# Substitutions in a minibinder against the FMN reductase RutF

The target was the FMN reductase (NADH) RutF from Alphaproteobacteria.

Target sequence: MADVAPAVAAPEATDVTAGRASDPAVISAGLKGAMRRLASGVAIVTALGDEAPVGMAATSITSLTMDPPAVLVCVNQTASIHAHLSPGCPVSINLLSRHQRDVSAAFGGAVARDARFGVGSWTPDAHGLPILEEAQANLSCTIDSMTPYGTHSIVIARVEAVRLSEAVNPLIFQDGAYL

Starting binder sequence: GKITLHLIPHKRKDGFLLVGYIELETDSKDIKEIKRILEKEFEKVVEKVLKALPGAKIVPGFGKGKDGNKHFFLFIIVKLTEEELNKAIKVLNS

Folding the sequences together gives this model.
Amino acid sequence: MADVAPAVAAPEATDVTAGRASDPAVISAGLKGAMRRLASGVAIVTALGDEAPVGMAATSITSLTMDPPAVLVCVNQTASIHAHLSPGCPVSINLLSRHQRDVSAAFGGAVARDARFGVGSWTPDAHGLPILEEAQANLSCTIDSMTPYGTHSIVIARVEAVRLSEAVNPLIFQDGAYL
Amino acid sequence: GKITLHLIPHKRKDGFLLVGYIELETDSKDIKEIKRILEKEFEKVVEKVLKALPGAKIVPGFGKGKDGNKHFFLFIIVKLTEEELNKAIKVLNS
């Protein structure tokens, strides 16, 4: 297969700078690979749904600013929790402890939605939202803003209360596995 | 043990939700008894609400949690008008 046409359309073993490297699909695949290398803490985000609390597992929690105290999370627009998030809504963010893999798995889809809060122990915060006992940290928040971008929404949440575990021993996710 | 009912209203686009949680404060370590007590108190909540609001939908959403010697049972009363919300709060605080 000595066709020179691929130099116009596709990268070959000897031409890593060919136009296929700029193909959005190739760049997206590369980005996924890059992000798999990044070790991330795992969190459970909770909110009030129409008839019950709702939650999702997330690895996209980021400290935004301390003045005012705020965090950022990116939420897939197709996630069921997304429909219940809007500015002014309460949310909680629960950074998982290393021993809480079962909670992560449940909220990642291993357990049916109506049974997820049966995994782990949950207590109400000041808004009545479930916050996870034995988590590394619990952040009780109110959503300040939401901005759609591509497949996700950028959710900025004002932190109103914080609980901390005495020991630092987080659940970490990297390359499709827990550490 | 001491039982307290907490009620937190939330405004929604088409009405209100009422988030409630029953708090049992006890030195008991008997988890099965604690669960039974909380479930019995929830049954009383349901009876009071349905007597005042026969069409109300009340959704239990709880797993057990503890904070020291306090144990909780969460529930949500959904799709309330403002009048129904006020009536539910009044009945549950009585």

All structures and effects on binding described here were computed, and none was tested by experiment.

Round 1. The thing to know about L17M is that it left the predicted interaction with the target about as strong as before. Binder L17, on strand 2, had only grazed target G49 and D50, whereas the longer, more flexible methionine lay against target L48 and D50. The closer fit brought no evident advantage, and the starting design was retained.

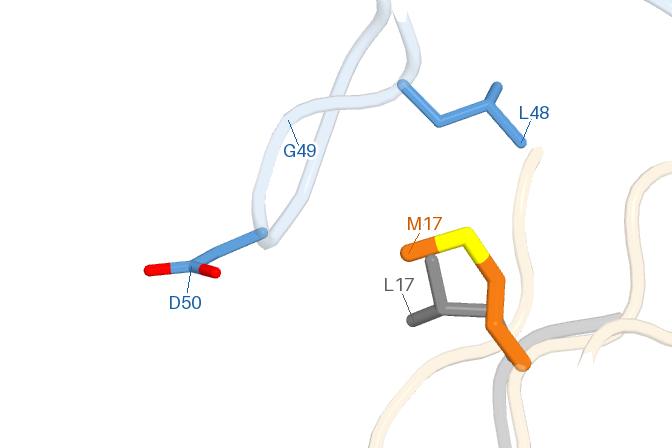
L17M is shown with the old side chain in gray, the new one in orange and target L48, G49 and D50 in blue. These views use one predicted model apiece and draw its polar contacts as dashes; the text follows the consensus of the predictions, so the two can differ.

Round 2. Computationally, the binder carrying V19K/K66L/F72M bound far less favorably than the best design so far. Binder V19 had rested on target L48 and G128, F72 on target T123 and P124, and the K66 backbone had hydrogen-bonded to target E133. The variant could not be placed reliably and was dropped. A charged lysine may have suited the nonpolar contact at position 19 poorly, but its effect was not isolated.

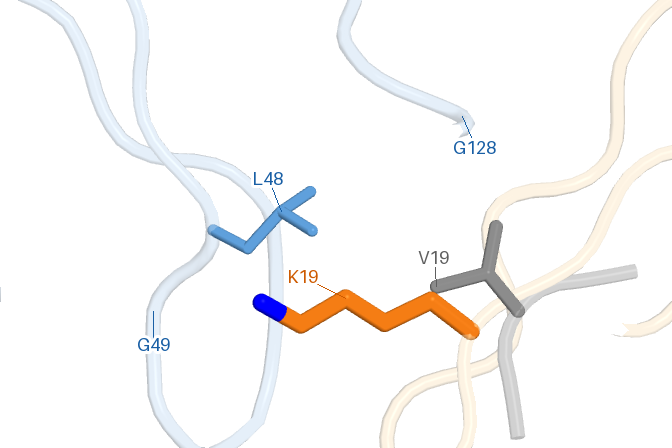
V19K is shown with target L48, G49 and G128.

Round 3. For I8S, predicted binding showed a large loss relative to the best design so far. Binder I8, on strand 1, had packed against target H127, and with serine no dependable complex emerged. Because this substitution stood alone, it suggested that a small polar side chain could not replace the nonpolar bulk of isoleucine, whether against the histidine or within the binder's own fold.

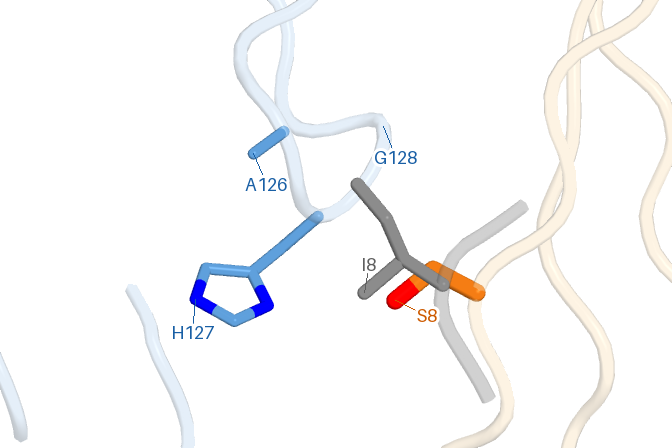
I8S is shown with target A126, H127 and G128.

Round 4. With Y21E/G65S/F72R, the modeled hold of the binder on the target loosened greatly. Binder Y21 and F72 had both met target P124, while the G65 backbone had hydrogen-bonded to that of target W122. The variant's position on the target was uncertain. Aromatic rings pack well against proline, so replacing both with charged groups was a plausible cause, although the serine may also have contributed.

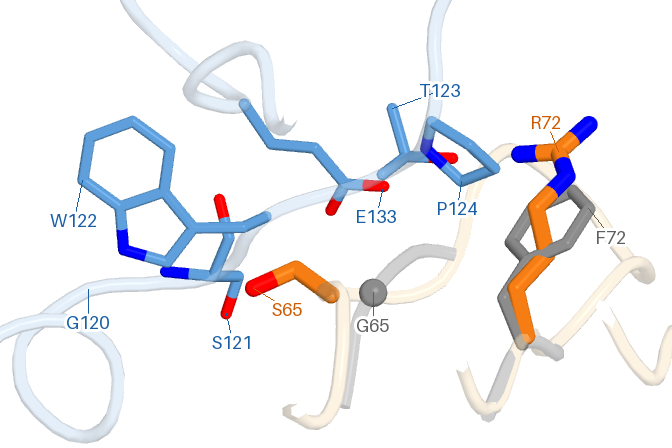
G65S and F72R are shown with target S121, W122, T123, P124 and E133, with the variant laid onto the earlier design's pose.

Round 5. Judged against the best design so far, R12E/L74I/K79G conferred greatly diminished predicted binding. Binder R12, in a loop, had hydrogen-bonded to the target L48 backbone and formed a salt bridge with target D50. On strand 5, K79 had paired with target E51, and L74 had brushed target G128. No reliable bound arrangement was found. Removing positive charges and adding a negative one beside this acidic target loop may have turned attraction into repulsion.

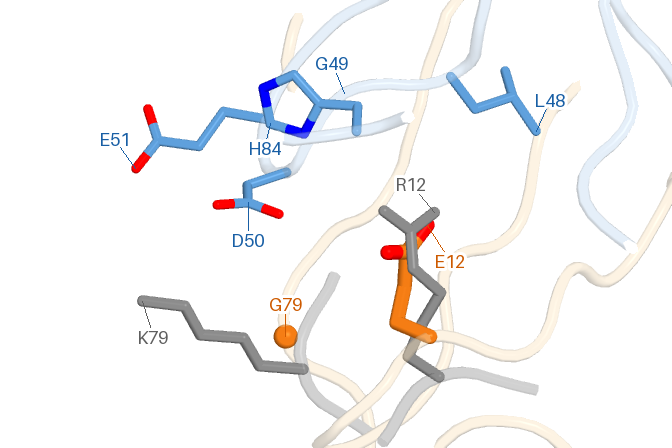
R12E and K79G are shown with target L48, G49, D50, E51 and H84.

Round 6. The main point about H10S/Y21L/K64H is that it severely weakened the predicted interaction. Binder H10, on strand 1, had packed against target L48 and H127 and hydrogen-bonded to the H127 backbone. Binder Y21 had lain on target P124, while K64 had scarcely reached target S121 and W122. The new contacts could not be trusted. Loss of the rings at positions 10 and 21 offered a likely explanation, without singling out either.

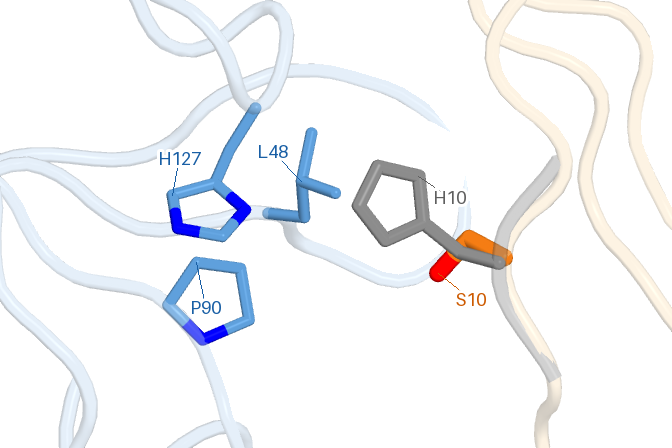
H10S is shown with target L48, P90 and H127, with the variant laid onto the earlier design's pose.

Round 7. In the calculations, the binder carrying H10Y/D67A/K79M bound much less favorably than the best design so far. Tyrosine kept the hydrogen bond to the target H127 backbone and the contact with target L48, but packed against target P90 in place of H127. Binder M79 lost the salt bridge to target E51 and found no stable partner. Position 67 stayed marginal, skimming target T123 and E133 instead of E133 and R163, and the binder K66 backbone lost its bond to E133. Any of these losses could have contributed.

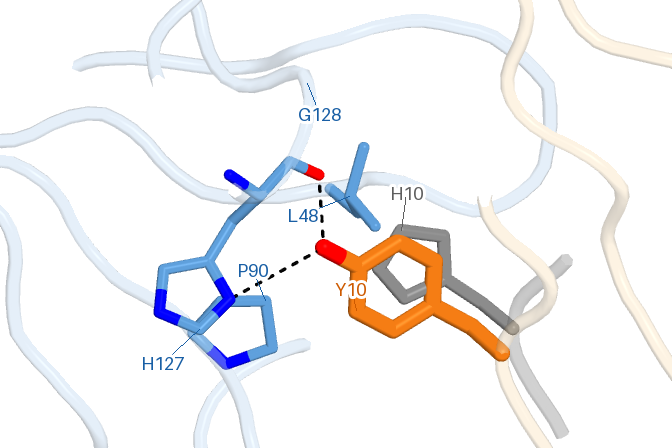
H10Y is shown with target L48, P90, H127 and G128.

Round 8. When binding was computed for H10F, the result was a large loss relative to the best design so far. The variant had no well-defined placement. Phenylalanine preserved an aromatic ring but lacked the nitrogens that let histidine hydrogen-bond to the target H127 backbone. Since the tyrosine variant had kept that bond and still fared badly, the compact shape of histidine may have mattered along with its polarity.

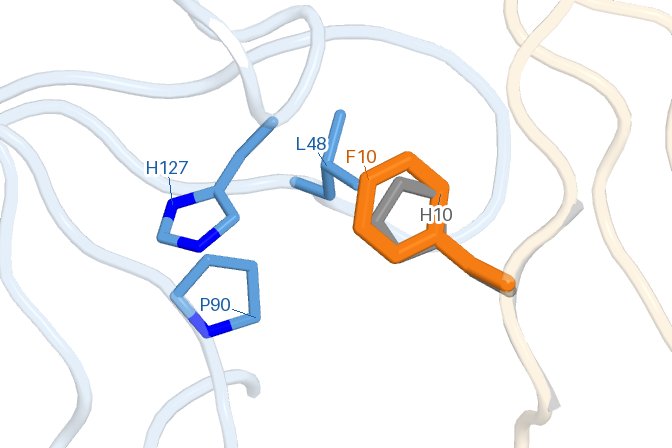
H10F is shown with target L48, P90 and H127.

Round 9. With R12H/L17V/L74H, the binder's predicted hold on the target loosened. Binder H12 hydrogen-bonded to target D50 and the G49 backbone, replacing arginine's salt bridge and its bond to the target L48 backbone. Binder V17 only grazed target L48, while H74 settled against target T123 and P124. Elsewhere, binder H10 reached target P90 and binder K13 formed a salt bridge with target D50. These additions apparently did not offset the cost of the substitutions.

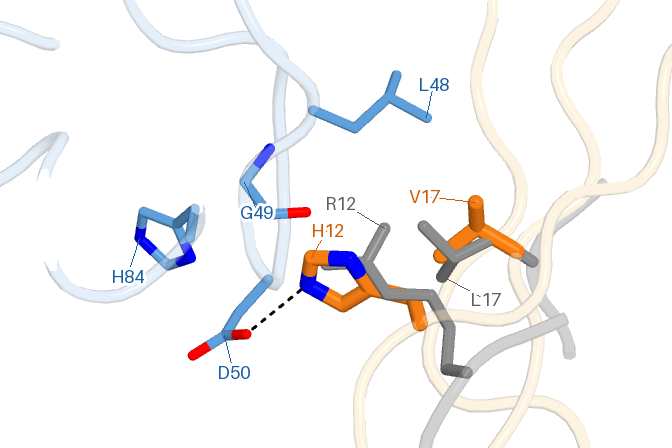
R12H and L17V are shown with target L48, G49, D50 and H84.

Round 10. Compared with the best design so far, R12M conferred diminished binding in the model. Methionine made only glancing contact with target L48, G49 and D50, although binder K79 gained packing against target E51. A long but uncharged side chain could supply neither arginine's salt bridge nor its backbone hydrogen bond, which suggested that the starting design relied in part on these polar contacts.

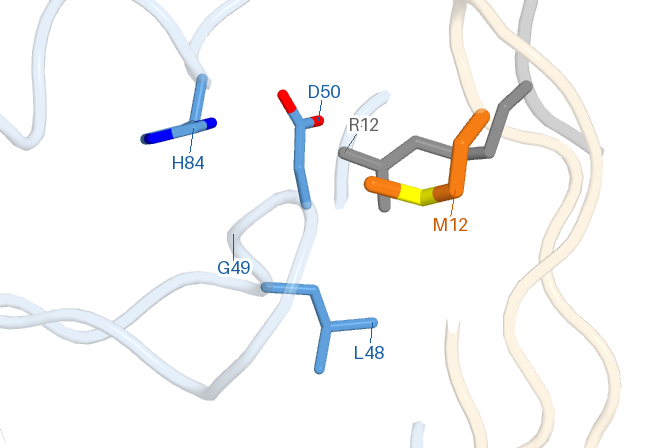
R12M is shown with target L48, G49, D50 and H84.

Round 11. The thing to note about V19W/K57N/L74V is that it greatly weakened the modeled interaction. No credible complex was obtained. Tryptophan may have been too bulky for the place that binder V19 had occupied against target L48 and G128, and asparagine removed the charge with which binder K57, on strand 3, had paired with target E51. Neither effect could be separated from the shortening of binder L74 near target G128.

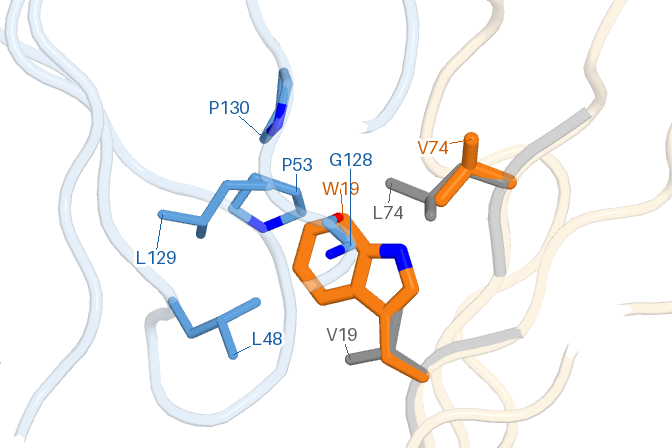
V19W and L74V are shown with target L48, P53, G128, L129 and P130, with the variant laid onto the earlier design's pose.

Round 12. Computationally, the binder carrying I8F/L17Y/F72S bound very unfavorably compared with the best design so far, which was still the starting sequence. Its bound position was unresolved. Larger rings might have crowded target H127 at binder position 8 and target G49 and D50 at position 17, while serine removed the ring that had covered target T123 and P124.

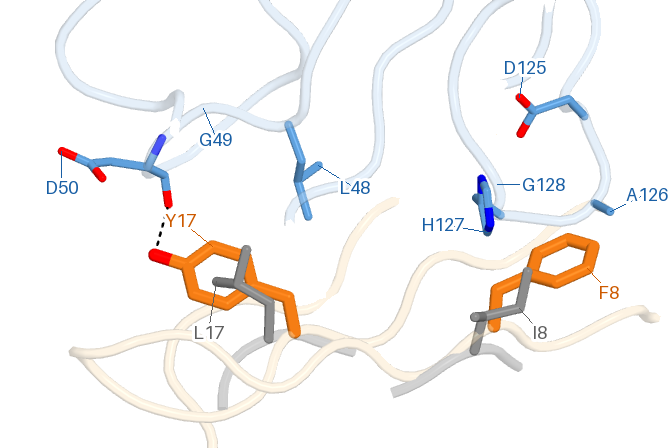
I8F and L17Y are shown with target L48, G49, D50, A126, H127 and G128.

Round 13. For K64N/G65F/I76N, predicted binding showed a large gain over the best design so far. On strand 4, binder N64 formed backbone-to-backbone hydrogen bonds with target F117 and W122 and also bonded to the target G120 backbone, where lysine had made little contact. Binder F65 packed against target W122 and P130, replacing glycine's backbone bond to W122. On strand 5, N76 exchanged isoleucine's packing against target A52 and P53 for contact with target E51 and a hydrogen bond to its backbone. Target L48 now met binder L17 instead of V19, and binder K66 lost its bond to target E133. Backbone pairing and aromatic burial plausibly reinforced each other, but no substitution was tested alone. All three were carried forward.

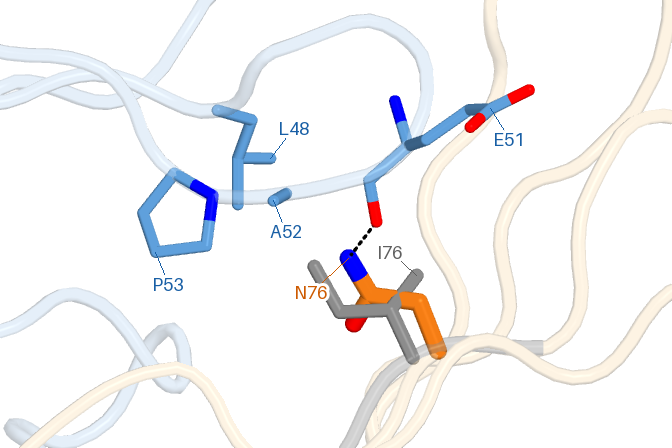
I76N is shown with target L48, E51, A52 and P53.

Round 14. With D67S added, the binder's predicted hold on the target tightened. Binder D67, on strand 4, had placed its negative charge close to that of target E133. Serine stayed in contact with the glutamate and hydrogen-bonded to it, and binder L74 gained packing against target P124. The improvement probably came from exchanging repulsion for a small, neutral hydrogen-bond donor. This variant became the best design so far.

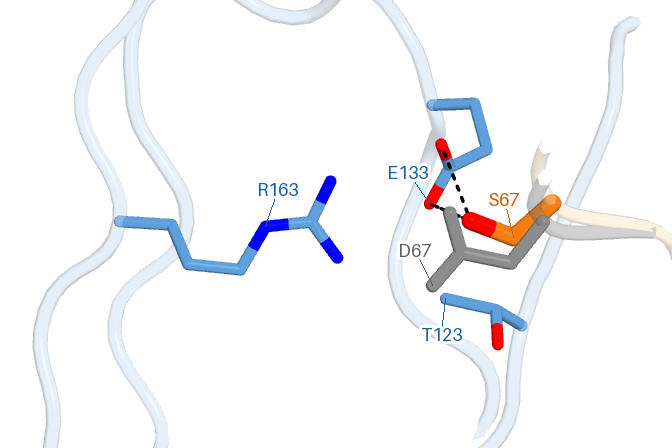
D67S is shown with target T123, E133 and R163.

Round 15. Judged against the best design so far, L17I/Y21F/K66F conferred no appreciable change in predicted binding. Binder I17 drew back to faint contact with target L48, G49 and D50. Binder F21 kept target P124 and added G128, while F66 kept the backbone pairing that K66 by then made with target W122 and added packing against S121. Binder R12 regained its salt bridge to target D50 and V19 its contact with target L48, but N76 no longer packed against target E51. Gains and losses may have balanced, and the substitutions were not kept.

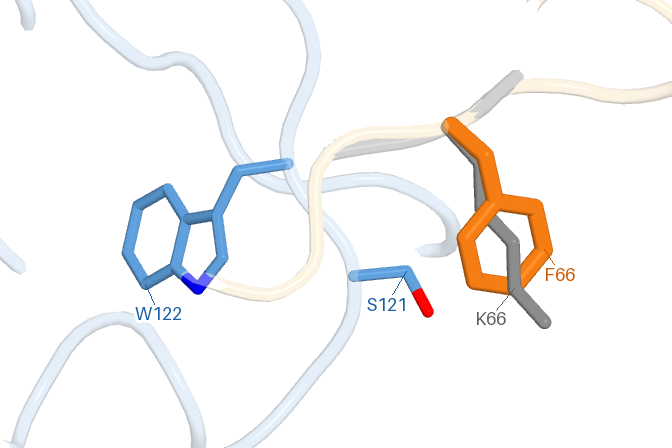
K66F is shown with target S121 and W122.

Round 16. The thing to know about R12N is that it left the predicted strength of the interaction essentially alone. Arginine had hydrogen-bonded to the backbone of target L48 and G49, whereas asparagine made no lasting contact. Binder K13 formed a salt bridge with target D50, although binder D14 also brought a like charge near it. The contrast with R12M could reflect either the polar replacement or an interface that now depended less on this loop. R12N was not adopted.

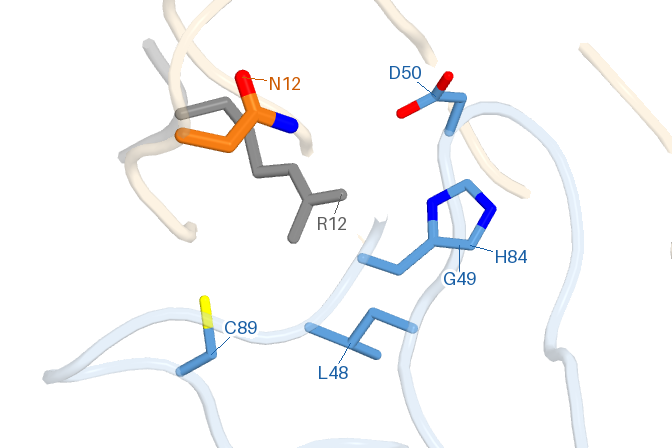
R12N is shown with target L48, G49, D50, H84 and C89.

The best design overall came from round 14. It carried K64N/G65F/D67S/I76N and was predicted to bind far better than the start.

Final binder sequence: GKITLHLIPHKRKDGFLLVGYIELETDSKDIKEIKRILEKEFEKVVEKVLKALPGAKIVPGFGNFKSGNKHFFLFNIVKLTEEELNKAIKVLNS

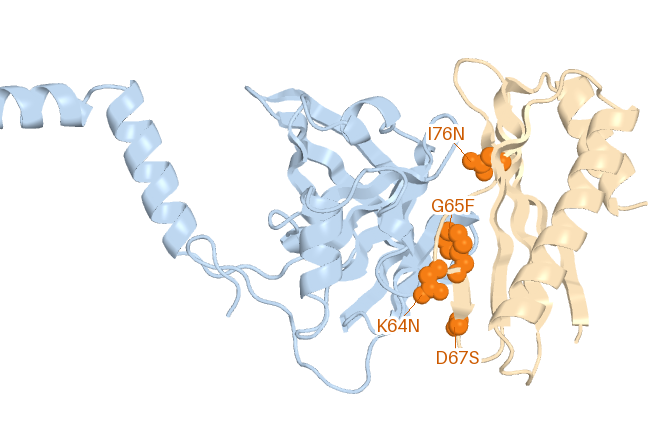
The whole final complex is shown with the target in pale blue, the binder in pale orange and the side chains that differ from the start as orange spheres.

The predictions favored a binder whose strand 4 paired with the target backbone at F117 and W122 through positions 64 and 66. The preferred combination had asparagine at 64, phenylalanine at 65 against target W122 and P130, and asparagine at 76 bonded to the target E51 backbone, although these were supported only as a group. At binder position 67, a small neutral donor suited target E133 better than an acid.

On strand 1, the predictions favored nonpolar isoleucine at 8 and histidine at 10 against target H127, and single substitutions to serine at 8 or phenylalanine at 10 were very costly. Combined substitutions gave weaker evidence for aromatic rings at binder positions 21 and 72 against target P124, a small nonpolar residue at 19, and positive charge facing target D50 and E51. Arginine at binder position 12 was preferred to methionine in the starting design but could give way to asparagine in the final one, and position 17 tolerated methionine. The changes to avoid, on these predictions, were acids beside the target's acidic residues, charge or bulk at binder position 19, and loss of the rings covering target P124.